Antibody replacements against a bacterial NUDIX hydrolase

The target is a bacterial NUDIX hydrolase: MSIPLQTLRDLQSPFYRVGVKAMVFDDVRRLLVIYGKRGFPELPGGGWEHGETLEACLQRELQEEIGVRAKTISPIRFTFQAQTIRGWYALRLVVEVQLESLDFTFGDGMTAAKFVTKEEFLRLSYDDPADAAITACAEQIWN

The starting antibody Fv, numbered sequentially along each chain: VH: EVQLQQSGPELVKPGASVKISCKASGYTFLYFSMNWVKQSHGKSLEWIGNIMPRNGVTSYNQKFKGKATLTVDKSSTTAYMELRSLTSEDSAVYYCTRALADPIDLDYWGQGTTLTVSS VL: DIVMTQSHKFMSTSVGDRVSITCKASQDIRNFLAWYQQKPGQSPKLLIYSASIRFTGVPDRFTGSGSGTDFTFTISSVQAEDLAVYYCQQYFSEPGTFGGGTKLEIK

Co-folded model of the target and the binder:
């Protein structure tokens, strides 16, 4: 169900769209980022649908975006909030994931994937404030 | 419309320093890395380094460490590159260019600043 | 550093011809490759990124293909305004490196 932006701003309490994002590291602690059609990076993951567990949401998003499954999924490591470019307020839940395979098949508009260092991550460009907000969490990502 | 306006040509003597500016407009300056590229006459393009205006984090091509220093002024949406200890090998056209998404895939380019170092 | 090689420095062609420019990387760069056009007296302009995706406003006569180490840039029907030097560039790892360029001359 889509609610107009003006209606959301009139709510007495904050309203947030909830999403789950995956931190996937390689064996030298570089972080996996994936790229959409416009070439901008993001963490794998997406919106948490009603009736899903967190694991079900993440497995669905991984299958849709990069064609792989999670081998392990951690407890929630941290959260962050942002407003998306469309004006929606978002709450992102971030987990650590080990993938079963790195042989990706891109879908859902994704075109590429790359493991990045912390310094590369801090210099990635974004076209959406919600995606840019994750860069402020670099210390939480890399501990 | 994305625009990158660079400062004008420079003619300088060996040993001097120069600071080239790049004024950005038409986009959210804080969200995109700014890169600098050197083009010597008759040679290809060389990446110098970049800076993310949001946090000031830089990366330099090892070849240009100690030669180039990158800074930004967030309030004027302007990036700067200082080149020091100039020699004739530094004579080139220098471009500022915006990263598309990765720090080094470059979508919009300034008009170039010609630097001539002569004795 | 990843070396990008464009084997032809010059290519001569005629309006309406199909032309292909090649670029080879010294190691696997997946699809993290861009193509730039630099017309005389102008700054470079991005044409293709991710090896095959046209940048905004780029005519569909310009195409890119390849992955890994071998890449091709093709102009399906050359126009007079395509007189330029064409550069490939990898952005897989820093420092981002450019090919030597291929100058396209129109007869």
């Amino acid at each position: 169900m889509s609610i107009p932006l003006q209606t959301l701003r009139d709510l007495q309490s904050p309203f947030y769209r909830v999403g789950v994002k995956a931190m996937v590291f390689d064996d030298v602690r570089r972080l996996l980022v994936i790229y959409g059609k416009r070439g901008f990076p993001e963490l794998p993951g997406g919106g948490w649908e009603h009736g899903e567990t967190l694991e079900a949401c993440l497995q669905r998003e991984l299958q849709e975006e990069i064609g792989v499954r999670a081998k392990t999924i951690s407890p929630i490591r941290f959260t962050f909030q942002a407003q998306t470019i469309r004006g929606w307020y978002a709450l992102r839940l971030v987990v650590e994931v080990q993938l079963e395979s790195l042989d990706f098949t891109f879908g859902d508009g994704m075109t590429a994937a790359k493991f990045v260092t912390k310094e590369e991550f801090l210099r990635l460009s974004y076209d959406d404030p919600a995606d840019a907000a994750i860069t402020a969490c670099a210390e939480q990502i890399w501990n | 419309e994305v625009q990158l306006q660079q400062s004008g040509p420079e003619l300088v003597k060996p040993g001097a320093s120069v600071k080239i500016s790049c004024k950005a407009s038409g986009y959210t300056f804080l969200y995109f890395s700014m890169n600098w590229v050197k083009q010597s006459h008759g040679k290809s393009l060389e990446w110098i380094g970049n800076i993310m205006p949001r946090n000031g984090v830089t990366s330099y091509n090892q070849k240009f460490k100690g030669k180039a220093t990158l800074t930004v002024d967030k309030s004027s949406t302007t990036a700067y590159m200082e080149l020091r200890s100039l020699t004739s090998e530094d004579s080139a056209v220098y471009y500022c260019t915006r990263a598309l998404a990765d720090p080094i895939d470059l979508d919009y380019w300034g008009q170039g600043t010609t630097l001539t170092v002569s004795s | 550093d990843i070396v990008m090689t464009q084997s032809h420095k010059f290519m001569s062609t005629s309006v309406g011809d199909r032309v292909s420019i090649t670029c080879k990387a010294s190691q696997d760069i997946r699809n993290f490759l861009a193509w730039y056009q630099q017309k005389p007296g102008q700054s470079p302009k991005l044409l293709i990124y991710s090896a095959s995706i046209r940048f905004t406003g780029v005519p569909d006569r310009f195409t890119g293909s390849g992955s890994g180490t071998d890449f091709t840039f093709t102009i399906s029907s050359v126009q007079a305004e395509d007189l330029a030097v064409y550069y490939c560039q990898q952005y897989f790892s820093e420092p981002g490196t450019f090919g030597g360029g291929t100058k396209l001359e129109i007869k």

All structures and outcomes here are computed predictions, not measurements.

Q: What do light p.Phe32Asp in CDR-L1 and light p.Ile53Tyr in CDR-L2 do?

A: They are expected to reduce affinity sharply, so the starting design remains the parent. Light Phe32 normally lies against target Tyr35, Ala112, Ala113 and Lys114, and light Ile53 against target Thr111. The mutant cannot be placed reliably. A small charged group may cover the phenylalanine's patch poorly, but either replacement could be responsible.

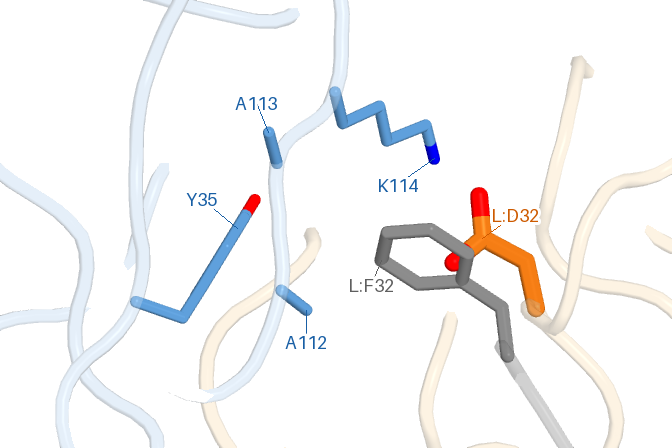
Light p.Phe32Asp is shown with the old side chain gray, the new one orange, and target Tyr35, Ala112, Ala113 and Lys114 blue. The close-ups each come from a single predicted structure, whose polar contacts are dashed; the discussion ignores those that don't recur across predictions.

Q: How do heavy p.Met52Phe in CDR-H2 and heavy p.Ala101Asn in CDR-H3 fare?

A: The pair greatly underperforms in silico and is dropped. In the parent, heavy Met52 rests on target Arg123, while heavy Ala101 touches target Phe40 and shares a backbone hydrogen bond with target Ser125. Either larger side chain might crowd the interface, though no dependable bound model emerges.

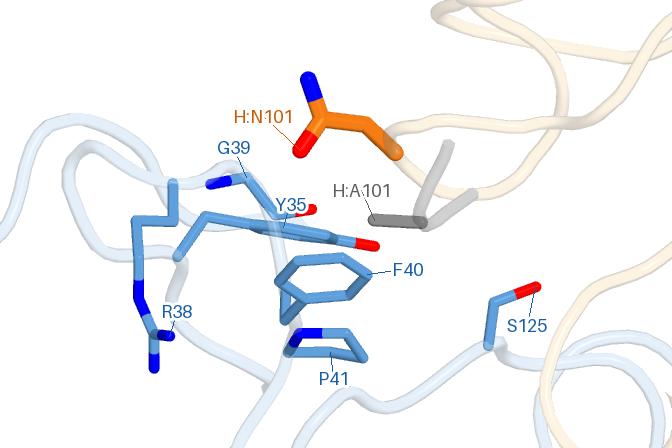
Heavy p.Ala101Asn is shown with target Gly39, Phe40 and Ser125.

Q: What about heavy p.Ser59Gly in CDR-H2 with light p.Ser93Arg in CDR-L3?

A: This mutant is predicted to bind more tightly and becomes the parent. Glycine gives up most of heavy Ser59's contact with target Arg123, and heavy Ser33 loses its hydrogen bond to that residue's backbone. Light Ser93 has no steady partner, whereas arginine approaches the similarly charged target Arg30. These contacts do not explain the gain.

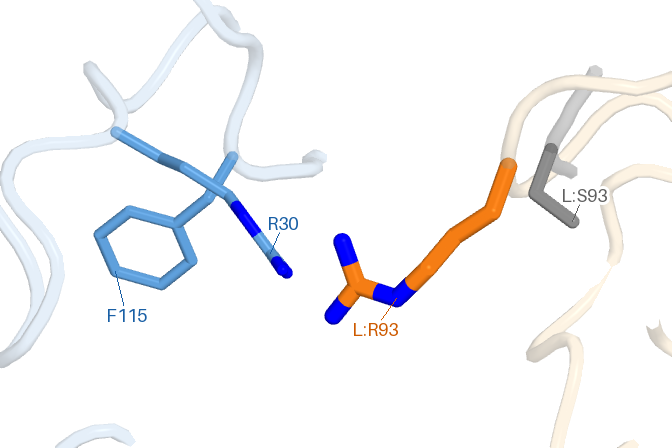
Light p.Ser93Arg is shown with target Arg30 and Phe115.

Q: What follows from heavy p.Asn55Gln and p.Gly59Leu, both in CDR-H2?

A: They are predicted to destabilize the complex substantially, and the parent stays. Heavy residue 55 switches its hydrogen bond from the target's Leu122 backbone to its Thr135. Heavy Leu59 settles against target Arg123, while heavy Pro103 leaves target Leu124. The longer side chains may shift how the loops sit.

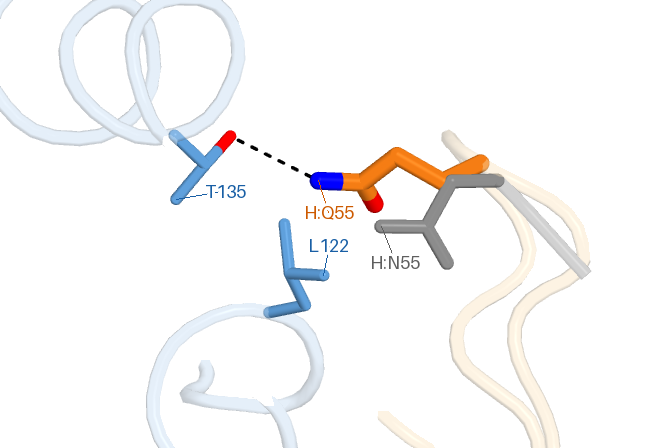
Heavy p.Asn55Gln is shown with target Leu122 and Thr135.

Q: What happens with heavy p.Pro103Ala in CDR-H3 and light p.Glu94Arg in CDR-L3?

A: The mutant is predicted to bind far more weakly and is discarded. Heavy Pro103 contacts target Leu124 in the parent, and light Glu94 forms a salt bridge with target Arg123. The new arrangement is uncertain, but the reversed charge could repel that arginine, and removing proline could loosen the loop.

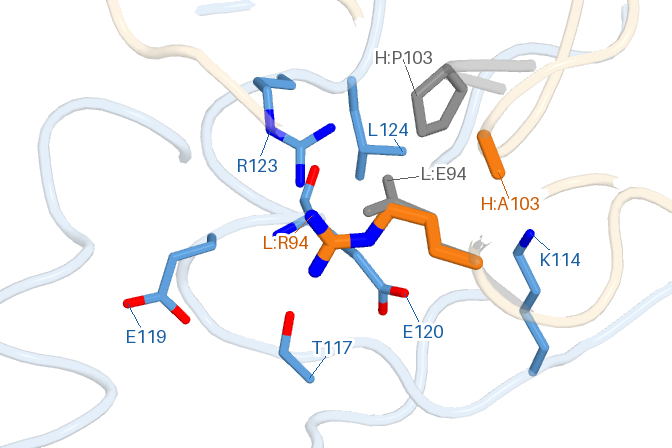
Light p.Glu94Arg and heavy p.Pro103Ala are overlaid on the parent's pose, with target Glu120, Arg123 and Leu124.

Q: How do heavy p.Tyr31Pro in CDR-H1 and heavy p.Arg54His in CDR-H2 compare with the parent?

A: They underperform in silico, and neither is kept. Heavy residue 31 retains its backbone hydrogen bond with target Tyr126 but now leans on that residue instead of target Pro129. Heavy His54 also bonds to target Tyr126, abandoning arginine's hold on the target Leu124 backbone. The new contacts apparently fail to compensate.

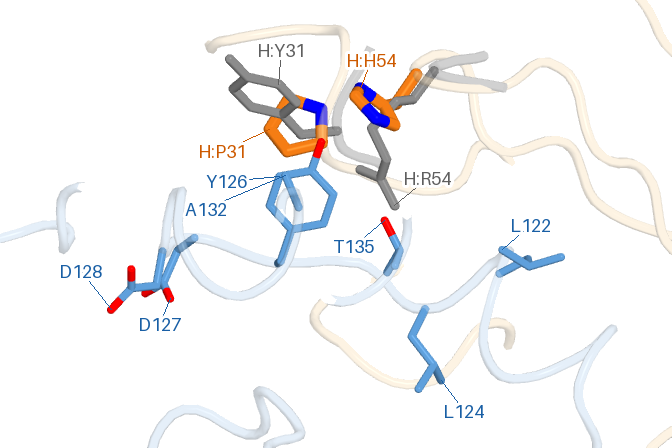
Heavy p.Tyr31Pro and p.Arg54His are shown with target Leu124, Tyr126 and Thr135.

Q: What does heavy p.Ala101Asn do alone?

A: It is expected to leave affinity about the same, so the parent stays. Asparagine still touches target Gly39 but lacks alanine's contact with target Phe40 and backbone bond with target Ser125. This tolerance suggests that heavy p.Met52Phe drives the earlier pair's loss, although the parent differs.

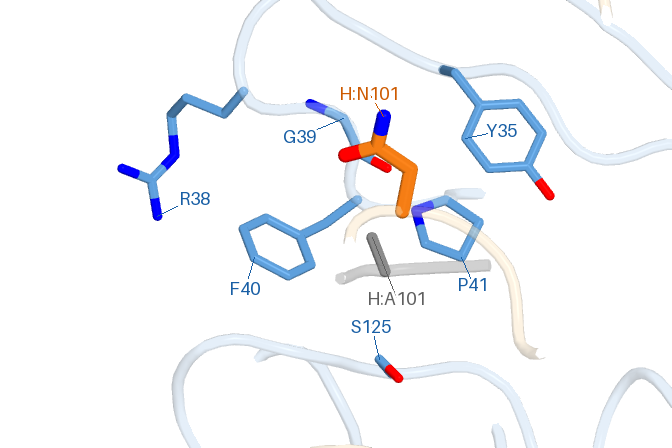
Heavy p.Ala101Asn is shown with target Gly39, Phe40 and Ser125.

Q: And heavy p.Ala101Asn together with light p.Phe92Trp in CDR-L3?

A: The combination is expected to enhance affinity, and both replacements carry forward. Heavy Asn101 loses alanine's bond with target Ser125 but hydrogen-bonds to the target Gly39 backbone and adds contact with target Tyr35. Light residue 92 lies against target Lys114 before and after. Since asparagine alone is neutral, the broader tryptophan ring probably helps, independently or in concert with it.

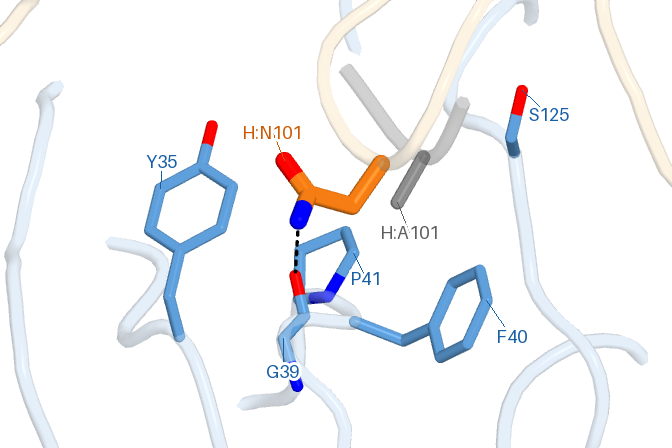
Heavy p.Ala101Asn is shown with target Tyr35, Gly39 and Phe40.

Q: What is the effect of heavy p.Phe32His in CDR-H1?

A: It is predicted to stabilize the complex and joins the parent. Phenylalanine simply rests against target Phe40 and Ser125. Histidine lies along target Ser125, Tyr126 and Asp127, hydrogen-bonding to the Tyr126 backbone and to Asp127. Neighboring heavy Tyr31 also gains contact with target Pro129 and Ala132. A compact ring bearing nitrogens seems to suit this polar loop.

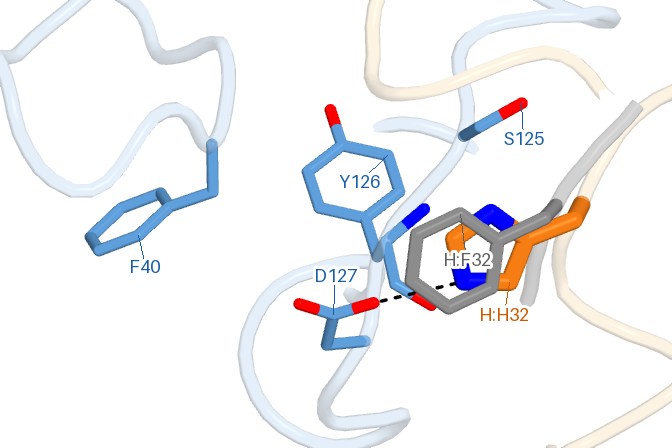
Heavy p.Phe32His is shown with target Phe40, Ser125, Tyr126 and Asp127.

Q: What comes of heavy p.Arg54Lys with the framework replacement light p.Tyr49His?

A: They are expected to reduce affinity greatly and are dropped. Heavy Arg54 hydrogen-bonds to target Thr135 and the target Leu124 backbone, whereas lysine only grazes target Tyr126 and Ala132. Heavy His32 also loses its bond to target Asp127. Light residue 49 has no lasting target contact either way, so losing arginine's branched hydrogen-bonding tip is the likelier cause.

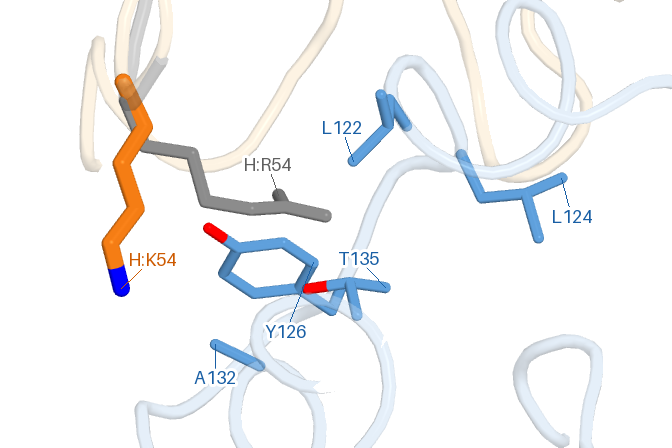
Heavy p.Arg54Lys is shown with target Leu124, Tyr126, Ala132 and Thr135.

Q: How about heavy p.Ser33His in CDR-H1 and heavy p.Asp102Leu in CDR-H3?

A: The mutant underperforms by a wide margin in silico and is set aside. In the parent, heavy Ser33 hydrogen-bonds with target Arg123 and Ser125, while heavy Asp102 bonds to target Tyr35 and pairs with the charge of target Lys114. Leucine can do neither, and histidine may be too bulky, though no trustworthy model confirms this.

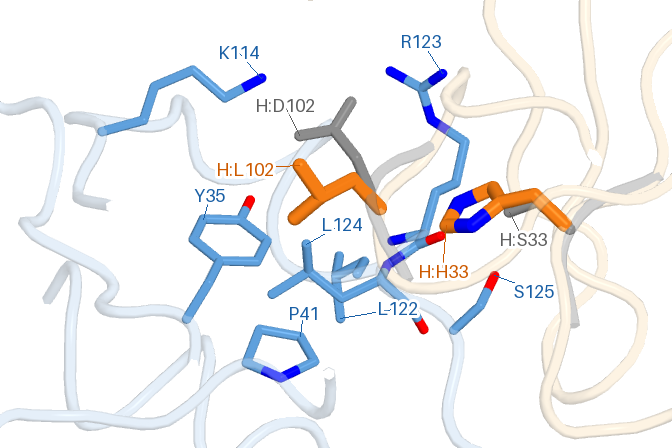
Heavy p.Asp102Leu and p.Ser33His are overlaid on the parent's pose, with target Tyr35, Lys114, Arg123 and Ser125.

Q: What does heavy p.Met52Glu do?

A: It is predicted to destabilize the complex severely and is not kept. Methionine lies against target Arg123, so an opposite charge might seem attractive, yet the mutant's position cannot be modelled with confidence. This site probably favors flexible, nonpolar packing over a carboxylate that must shed its water.

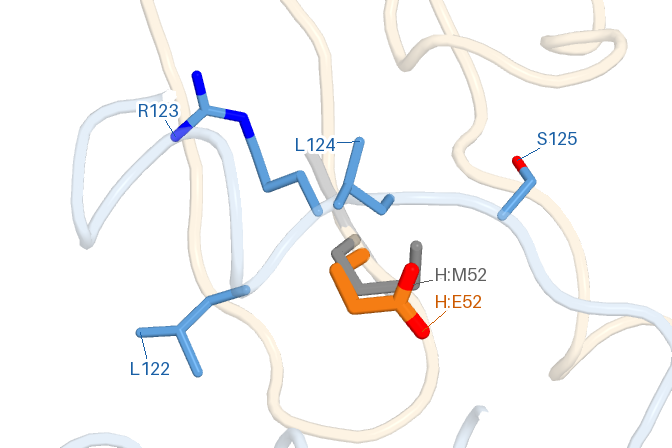
Heavy p.Met52Glu is shown with target Leu122, Arg123, Leu124 and Ser125.

Q: How do heavy p.His32Thr and light p.Trp92Glu fare?

A: The mutant is predicted to bind more weakly, leaving the parent in place. Threonine touches target Ser125 but loses histidine's hydrogen bonds to target Tyr126 and Asp127. Glutamate merely brushes target Lys114, where tryptophan provides packing and a backbone hydrogen bond. Both losses may contribute.

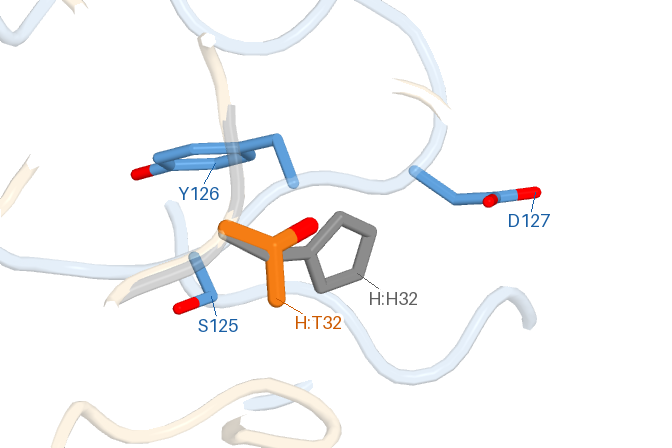
Heavy p.His32Thr is shown with target Ser125, Tyr126 and Asp127.

Q: What if those positions instead receive heavy p.His32Arg and light p.Trp92Phe?

A: The pair is expected to reduce affinity and is dropped. Arginine forms a salt bridge with target Asp127 but lacks histidine's bond to the target Tyr126 backbone. Phenylalanine still meets target Lys114, without the backbone bond. The charge pairing appears insufficient to offset these losses.

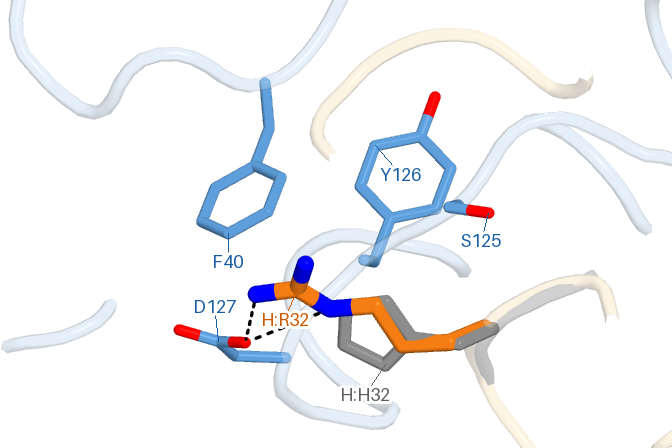
Heavy p.His32Arg is shown with target Phe40, Ser125, Tyr126 and Asp127.

Q: What results from heavy p.Tyr31Thr with heavy p.Asp102Glu?

A: This mutant is predicted to bind much more weakly, and the parent stays. Threonine keeps the backbone bond with target Tyr126 but no longer covers target Pro129 and Ala132. Glutamate preserves aspartate's links to target Tyr35 and Lys114, yet adjacent heavy Asn101 loses contact with target Pro41 and a bond to target Ser125. The missing ring, the longer acid or both could be responsible.

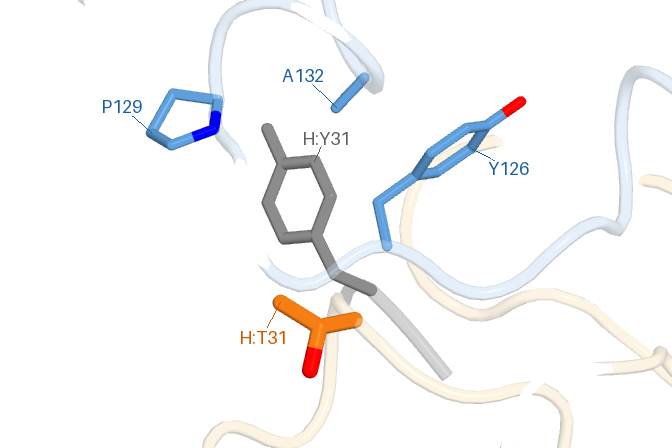
Heavy p.Tyr31Thr is shown with target Tyr126, Pro129 and Ala132.

Q: Which design is best overall?

A: The design carrying heavy p.Phe32His, p.Ser59Gly and p.Ala101Asn with light p.Phe92Trp and p.Ser93Arg. It far outperforms the start in silico, with a confidently modelled interface. In this model light Arg93, though still near target Arg30, forms a salt bridge with target Glu120 and bonds to the target Phe115 backbone.

Its sequence: VH: EVQLQQSGPELVKPGASVKISCKASGYTFLYHSMNWVKQSHGKSLEWIGNIMPRNGVTGYNQKFKGKATLTVDKSSTTAYMELRSLTSEDSAVYYCTRALNDPIDLDYWGQGTTLTVSS VL: DIVMTQSHKFMSTSVGDRVSITCKASQDIRNFLAWYQQKPGQSPKLLIYSASIRFTGVPDRFTGSGSGTDFTFTISSVQAEDLAVYYCQQYWREPGTFGGGTKLEIK

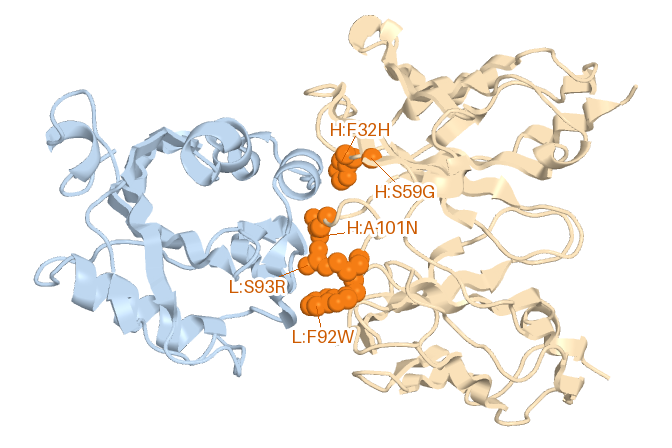
The final complex is shown with the target pale blue, the binder pale orange and the changed side chains as orange spheres.

Q: What does this target want from a binder?

A: The predictions favor hydrogen bonds along the target backbone from Leu122 to Tyr126, supplied by heavy Tyr31, His32, Ser33, Arg54, Asn55 and Asn101. The clearest single gain comes from the polar ring of heavy His32. Target Arg123 appears to prefer nonpolar heavy Met52 beside acidic light Glu94. Around target Tyr35 and Lys114, the models favor a short acid at heavy 102 and aromatic rings at light 32 and 92, while heavy Tyr31 covers target Pro129 and Ala132.

They disfavor an acid at heavy 52. With less certainty, because the replacements come in pairs, they also disfavor trading interface rings for small or acidic side chains, replacing heavy Arg54, and removing the salt bridges to target Lys114 and Arg123.